Fitting a nanobody to a helix and strand edge on an HTH asnC-type protein

This site on the target, an HTH asnC-type domain-containing protein, posed a mixed chemical problem. A helix presented greasy side chains interspersed with acids and a histidine, while a neighbouring strand offered backbone hydrogen bonds. A nanobody (VHH) had to cover the nonpolar parts without stranding polar groups away from water. All structures described here, and every gain, loss or tie in binding, were computed rather than measured.

Target sequence: MSLLHGLDELDLKILFELTKDGHITVPLLSKKLGSNASVLYSRIKRLERRKLIKKFTIDIDDSLLGINVKATVGINRDPKLKVEIHKKLMEVSAIISISEVTGRFDIMMQVHTKDLEELHMVVIDKIGKIDGIQNTETFVELQKTDKDPFYLINDTKI

Starting nanobody: QVQLQESGGGSVQAGGSLKLSCAASGRGFTVHAMGWFRQAPGQDREFVATIFRSGNTYYADSVKGRFTISRDNAKNTGYLQMNSLKPEDTAVYYCAAFVSRENNPFTFRFYWGQGTQVTVSS

Predicted structure:
């Protein structure tokens, strides 16, 4: 049993079920977990107040919106221009996330576009023209498989 | 390793024409997109035109109708025909290419040329 941050086994089970279906009703959750609905409601509210549950959101099939290409873009950049580069990257609508990383690249980004031609234009016109960008490498996502977080399930295999 | 070599820059009078070339050299690569950017002194780098391997082209509004981009896939060379040149077209023109290796066709790298000067006198 992990006691990190005051979480118990029931808290972890609640979190796991909500990651699978954030729209699940408390009565159905109560039936699934064999726990009192009033207790579950109180636990969920506590997890929200603690900001352990940050928000409820949805998972969209982006291809139905015409988004057919997803890529990871790695860049190196002049550290003297770090703030200016970050600001300009935030203005590129096709960039979905920006991570400062250790290793070969300084920044890794997730980029979503309609097709490969738009991806090339985003990298060439929106990213590549930014002063201080030194190297870029673009990795087109061919397939993505998500797994459940090990720390939310009972049988943890690391 | 892909190297880009620009050529065809120079000086012309307003209303004149120039043709820029960009040759990509190396082994075992595919050029997916080739394009041109320009930068005048004290200005930000500006997109000019891009052509994809498919033949699709894109142009900045400022050059649409006056510039024509093309490519020869067999030679890995892109061309920018610049007609009706204006003094505001004066800049260093940079070729850019988006390429992949034949054995890794979905990992792309972006390369710049060293630039060629275009000067348009009024």
């Amino acid at each position: 049993m992990s006691l990190l941050h005051g979480l118990d086994e029931l808290d972890l089970k609640i979190l796991f079920e909500l990651t699978k279906d954030g729209h699940i009703t408390v009565p159905l959750l109560s039936k699934k977990l064999g726990s009192n609905a009033s207790v579950l409601y109180s636990r969920i509210k506590r997890l929200e107040r603690r900001k352990l549950i940050k928000k409820f959101t949805i998972d969209i099939d982006d291809s139905l919106l015409g988004i057919n290409v997803k890529a990871t873009v790695g860049i190196n950049r002049d550290p003297k221009l770090k703030v200016e580069i970050h600001k300009k990257l935030m203005e590129v609508s096709a960039i979905i996330s920006i991570s400062e990383v250790t290793g070969r690249f300084d920044i890794m980004m997730q980029v979503h576009t309609k097709d490969l031609e738009e991806l090339h234009m985003v990298v060439i016109d929106k990213i590549g023209k930014i002063d201080g960008i030194q190297n870029t490498e673009t990795f087109v996502e061919l397939q993505k498989t998500d797994k459940d977080p090990f720390y939310l399930i009972n049988d943890t295999k690391i | 390793q892909v190297q880009l070599q620009e050529s065809g820059g120079g000086s012309v009078q307003a209303g004149g024409s120039l043709k820029l070339s960009c040759a990509a050299s190396g082994r075992g690569f595919t050029v997916h997109a080739m394009g041109w950017f320009r930068q005048a002194p004290g200005q930000d780098r500006e997109f000019v035109a891009t052509i994809f391997r498919s033949g699709n082209t894109y142009y900045a509004d400022s050059v649409k109708g006056r510039f024509t981009i093309s490519r020869d896939n067999a030679k890995n060379t892109g061309y920018l025909q610049m007609n009706s040149l204006k003094p505001e077209d004066t800049a260093v023109y940079y070729c850019a290419a988006f390429v992949s290796r034949e054995n890794n066709p979905f990992t792309f790298r972006f390369y710049w040329g060293q630039g060629t000067q275009v000067t348009v006198s009024s």

Numbering ran sequentially along each chain, with no antibody scheme. Initially, the binder's CDR1, CDR2 and framework met the helix, while CDR3 reached both helix and strand. Each step mutated the parent, meaning the best binder design up to that point.

Following His32 to Asp in step 1, the nanobody was predicted to bind more strongly. This CDR1 histidine had rested against target His120, which the aspartate only grazed, and binder Tyr58 gained a hydrogen bond to target Glu117. A small acid may have been a better neighbour for His120 than another imidazole. Asp32 was carried forward.

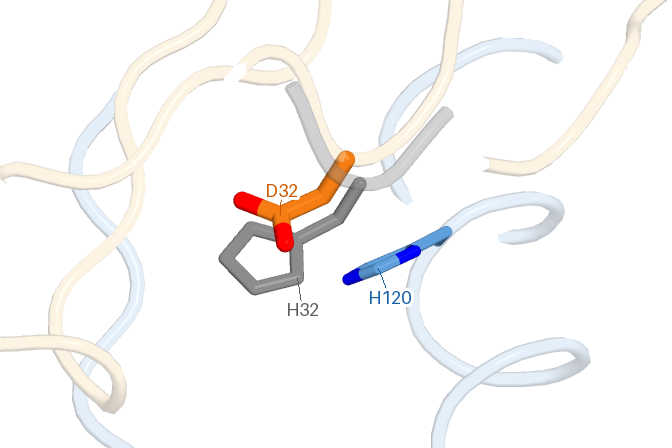
His32 to Asp beside target His120, with the old side chain gray, the new one orange and the target blue. Dashes in these pictures mark polar contacts in a single prediction; the discussion ignores those that don't recur across predictions.

Step 2 changed Phe108 to Asn, and the model output was severely impaired binding. In CDR3, Phe108 had lain against target Thr138 and Val140 while its backbone hydrogen-bonded to that of Thr138. The variant could not be placed reliably and was dropped. Asparagine has the same backbone groups, so the loss of the large nonpolar ring was the likely cause.

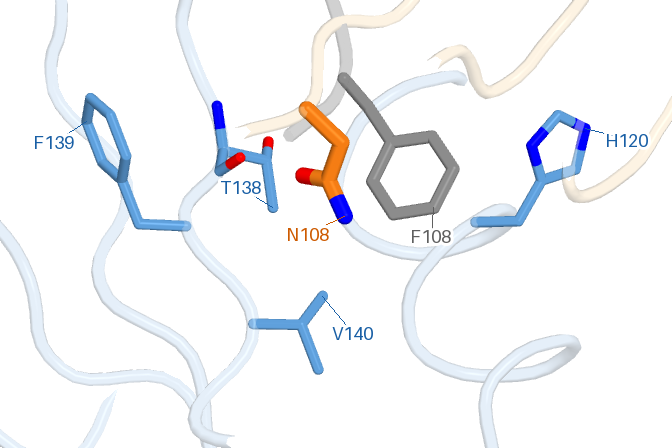
Phe108 to Asn, with target His120, Thr138, Phe139 and Val140.

For step 3, Thr107 to Tyr, the predicted binding outlook was negative. The threonine had sat against Glu137 and Phe139 on the target strand, and the variant gave no dependable binding geometry. Perhaps a compact, strand-favoring residue fitted where a long aromatic one could not. Thr107 stayed.

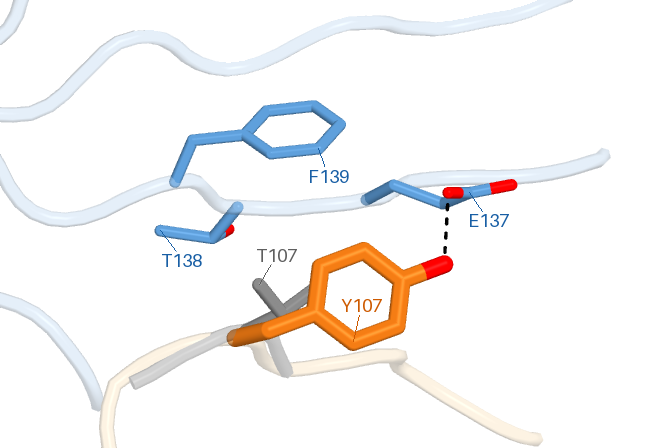
Thr107 to Tyr, with target Glu137, Thr138 and Phe139.

In step 4, the Phe98 to Asp variant was modelled as a far better binder than the parent. The CDR3 ring had touched target His120, Val123 and Ile124, whereas aspartate stayed against His120 and hydrogen-bonded to it. Other binder rings gained contacts: Phe106 with target Leu116, Phe108 with His120 and Phe110 with Val123. The bond from binder Tyr58 to target Glu117 disappeared. Aspartate plausibly gave the histidine a polar partner while leaving the loop room to settle, and this variant became the parent.

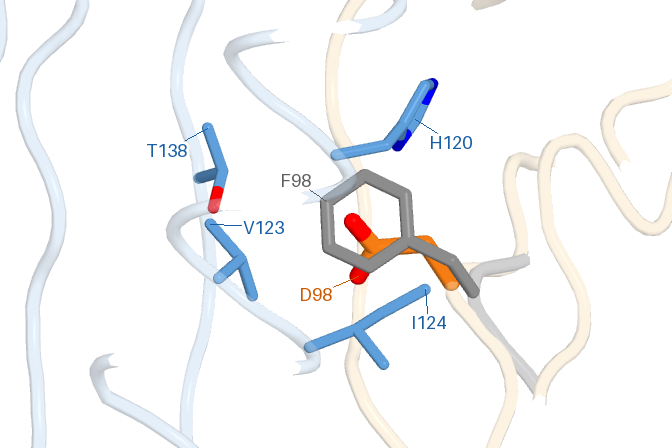
Phe98 to Asp, with target His120, Val123, Ile124 and Thr138.

Step 5 combined Asp32 to Leu, Asp98 to Phe, Thr107 to Leu and Phe110 to Tyr, and the variant was expected to bind far less tightly. No trustworthy complex emerged, and the parent stood. Both acids beside target His120 were gone, and the mutations also altered binder positions touching target Thr136, Glu137 and Phe139. Reversing step 4 probably hurt, although no mutation's share could be separated.

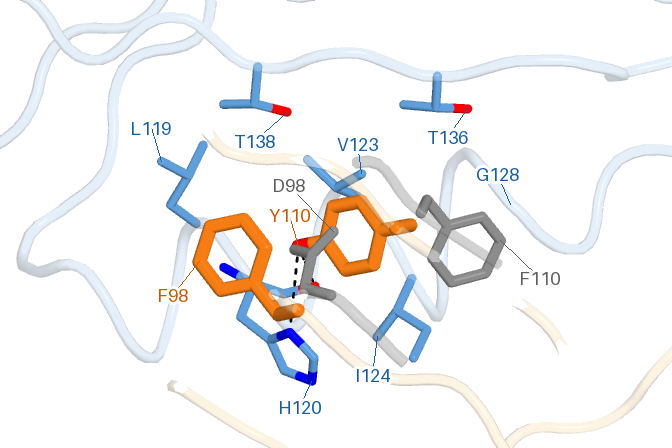
Phe110 to Tyr and Asp98 to Phe, with target residues including His120, Val123, Ile124 and Thr136.

After Phe52 to Leu in step 6, computed binding was weaker. This CDR2 ring had spanned target Glu117, His120 and Met121, but leucine missed His120. Binder Phe37, Phe47 and Phe106 also lost touch with target Asp125, Met121 and Leu116, respectively, although Asp98 reached target Ile124. The broad ring may have helped seat the nanobody on the helix, and it was retained.

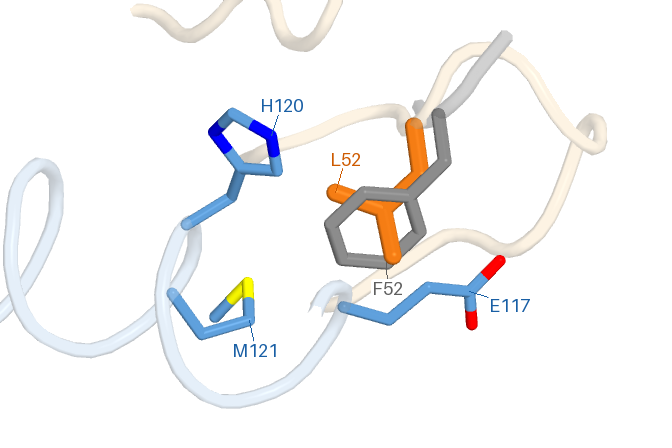
Phe52 to Leu, with target Glu117, His120 and Met121.

For step 7, with Thr30 to Ile, Ser54 to Arg, Tyr58 to Arg and Phe110 to Thr, the model indicated improved binding. Binder position 30 made no lasting contact either way. Arg54 gave up serine's hydrogen bond to target Glu117 and only brushed it, while Arg58 lay on target Met121 as tyrosine had. Thr110 kept the backbone bond and packing with target Thr136 but shed the ring's contacts with Val123, Ile124 and Gly128.

Elsewhere, binder Asp98 and Trp112 picked up target Ile124, and Phe108 picked up Val123, while binder Phe37, Phe47 and Phe52 lost target Lys129, Asp125 and His120, respectively. Positive charge near the helix's acids may have helped, as may reduced crowding in CDR3, but neither was isolated. All four mutations entered the parent.

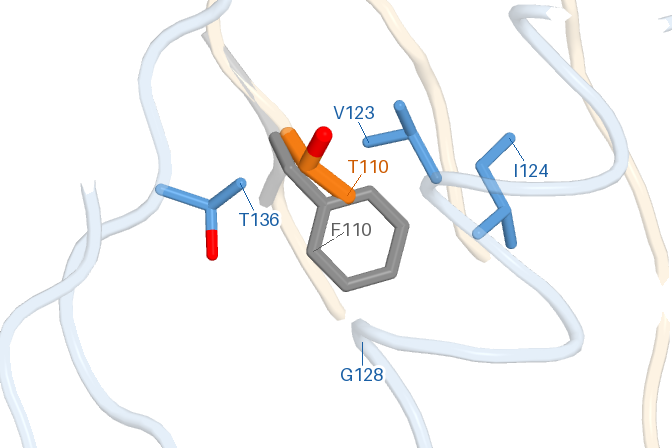
Phe110 to Thr, with target Val123, Ile124, Gly128 and Thr136.

Step 8, Arg109 to Lys, had a roughly neutral predicted outlook. Lysine still lay against target Glu137 and near the like-charged target Arg104, but lacked arginine's salt bridge to Glu137. That bridge apparently added little in this mixed-charge setting. The parent kept Arg109.

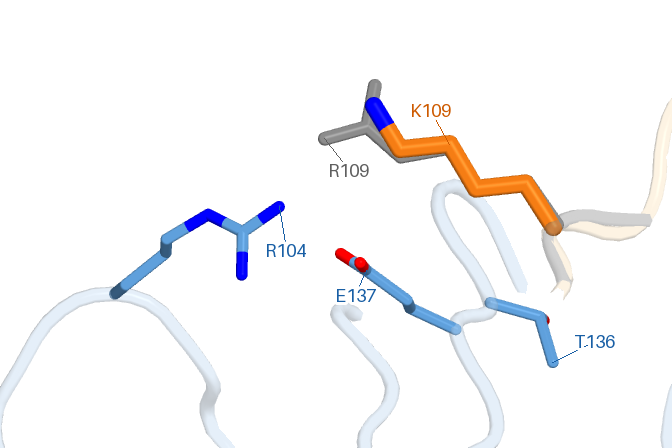
Arg109 to Lys, with target Arg104, Thr136 and Glu137.

In step 9, the Ala33 to Met variant was modelled as about as good a binder as the parent. The longer CDR1 side chain kept target His120 and reached Ile124. Binder Ala96 also gained Ile124 as Asp98 lost it, and Arg58 formed a salt bridge with target Glu118. These additions brought no clear benefit, for reasons the contacts did not reveal, and alanine stayed.

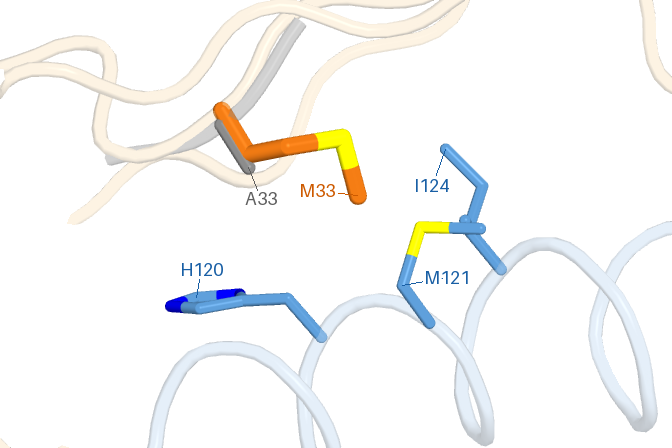
Ala33 to Met, with target His120, Met121 and Ile124.

Taken alone, Arg58 to Lys in step 10 was expected to leave binding about as tight as the parent's. Both CDR2 residues leaned on target Met121, and both offered a flexible carbon chain ending in a positive charge, which probably made them interchangeable. Arg58 remained.

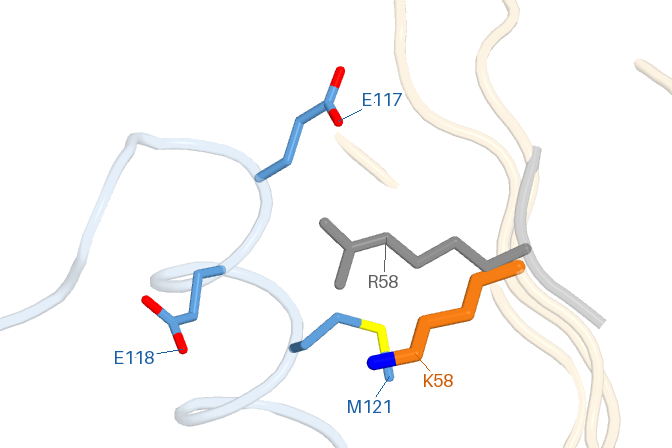
Arg58 to Lys, with target Glu117, Glu118 and Met121.

Following Phe52 to Tyr, Phe106 to Tyr, Thr107 to Asn and Arg109 to Trp in step 11, predicted binding was far weaker. In the parent, Phe52 had covered target Glu117 and Met121, Phe106 had covered Val140 and Leu142, and Thr107 and Arg109 had met target Glu137. New hydroxyls at greasy contacts or extra bulk along the strand could have interfered, but the variant's placement was too uncertain to tell. It was discarded.

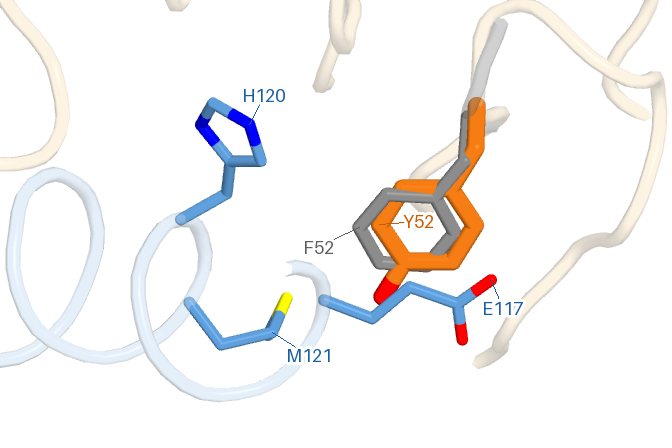
Phe52 to Tyr, overlaid on the parent's pose, with target Glu117, His120 and Met121.

Step 12 brought Arg54 to Tyr, Asn56 to Gln, Ala97 to Val and Phe108 to Arg, and the model returned greatly impaired binding. Binder Arg54 and Ala97 had only skimmed the target, whereas Asn56 had hydrogen-bonded to target Glu117 and Phe108 had nestled among target Leu119, His120, Val123 and Thr138. Putting a charge in that last spot was a plausible cause, though unproven in a combined variant with no reliable structure. The parent was unchanged.

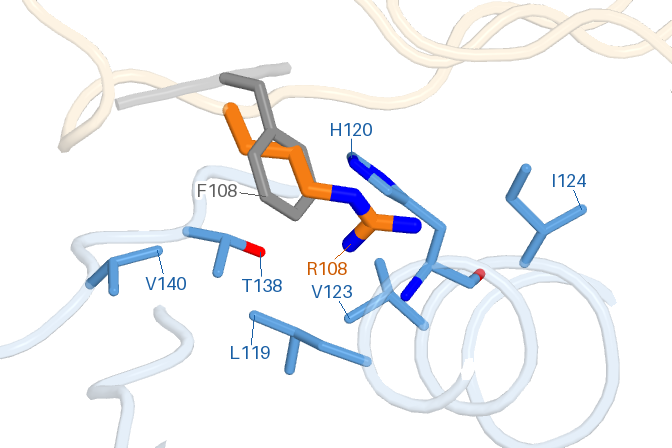
Phe108 to Arg, overlaid on the parent's pose, with target residues including Leu119, His120, Val123 and Thr138.

With Phe52 to Thr, Phe106 to Tyr, Phe108 to Val and Arg109 to Ser, step 13 had a strongly negative predicted outlook. It removed rings that had touched target Met121 and Val123, added a hydroxyl to the ring beside target Leu142, and took away the salt-bridge partner of target Glu137. No convincing arrangement was found, possibly because so much packing surface had gone. None of these mutations was kept.

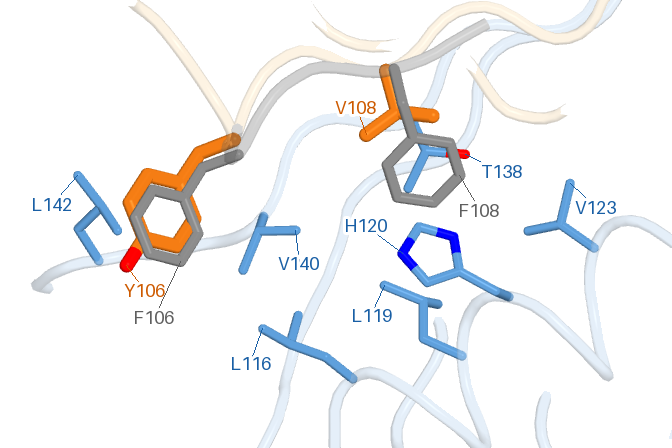
Phe108 to Val and Phe106 to Tyr, with target residues including Leu119, Val123, Val140 and Leu142.

In step 14, the Val31 to Ile variant was computed to be roughly the parent's equal as a binder. Neither CDR1 side chain touched the target consistently, so the extra carbon presumably had nothing to act on. Val31 stayed.

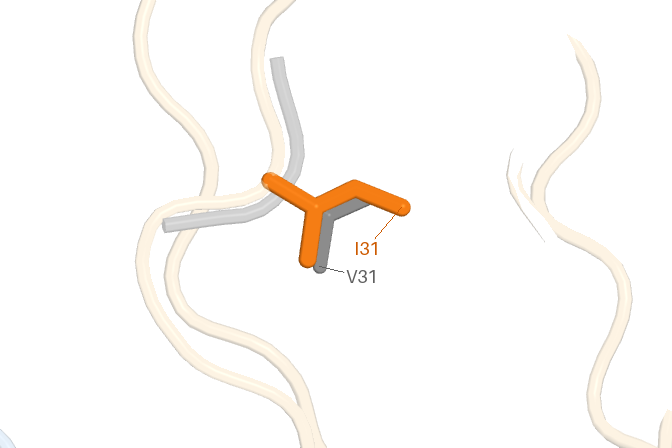
Val31 to Ile, with no target residue near enough to be drawn.

Taken together, Asp32 to Asn, Arg58 to Asn, Asp98 to Gln and Phe106 to Asp in step 15 were expected to loosen binding greatly. They neutralized the acids at target His120, shortened the side chain on target Met121 and replaced the ring on target Val140 and Leu142 with a carboxylate. Any of these could have contributed, and the complex could not be modelled with confidence. The parent was retained.

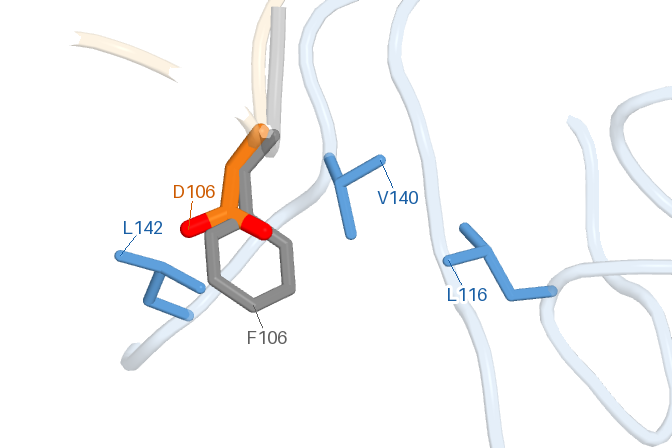
Phe106 to Asp, with target Leu116, Val140 and Leu142.

Following Phe108 to Thr in step 16, the nanobody was predicted to bind far more weakly, and no credible placement emerged. Threonine generally suits strands, but it was probably too small and polar to bridge target Thr138 and the helical Leu119, His120 and Val123 as the ring had. Phe108 was kept.

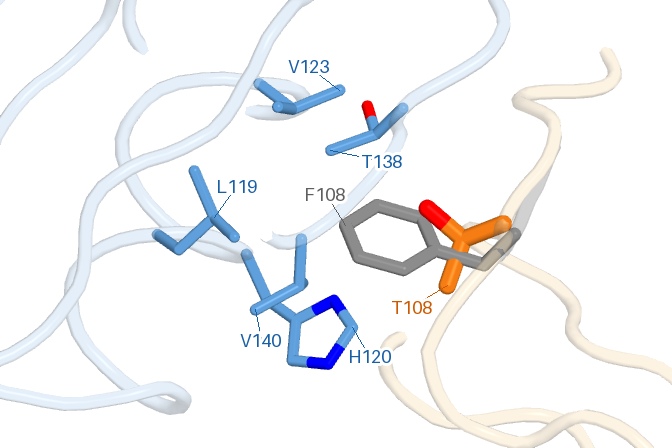
Phe108 to Thr, with target Leu119, His120, Val123, Thr138 and Val140.

The best design overall came from step 7 and carried Thr30 to Ile, His32 to Asp, Ser54 to Arg, Tyr58 to Arg, Phe98 to Asp and Phe110 to Thr. It was predicted to bind far better than the starting nanobody, with a confidently modelled interface.

Final nanobody: QVQLQESGGGSVQAGGSLKLSCAASGRGFIVDAMGWFRQAPGQDREFVATIFRRGNTRYADSVKGRFTISRDNAKNTGYLQMNSLKPEDTAVYYCAADVSRENNPFTFRTYWGQGTQVTVSS

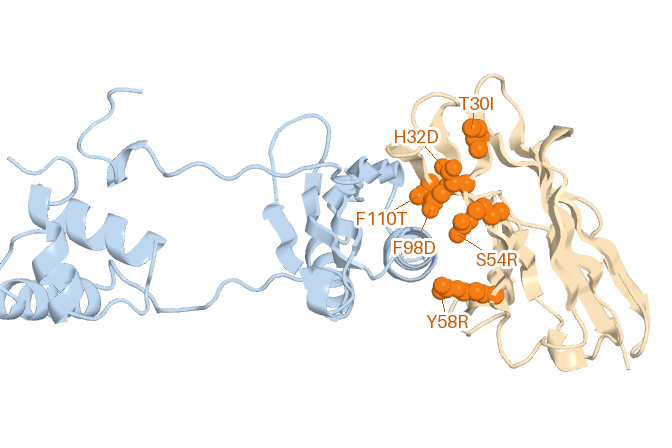
The final complex, with the target pale blue, the binder pale orange and side chains that differ from the start as orange spheres.

On the helix, the predictions favored small acids at binder positions 32 and 98 beside target His120, especially the hydrogen-bonding Asp98. They preferred phenylalanine to leucine at binder position 52, while framework Phe37, Phe47 and Trp112 covered the surface around target Met121 and Ile124. Along the strand, the favored design paired the backbones of binder residues 106, 108 and 110 with target Val140, Thr138 and Thr136. Phe108 linked strand to helix and compact Thr107 sat beside it, while the support for Phe106 and Thr110 came only from combined mutations.

Either arginine or lysine served at binder positions 58 and 109, and larger nonpolar residues at 31 and 33 made little predicted difference. The clearest things to avoid were a small polar residue at 108, a bulky ring at 98 or 107, and changing several of the main contact residues in ways that stripped their charge or nonpolar packing.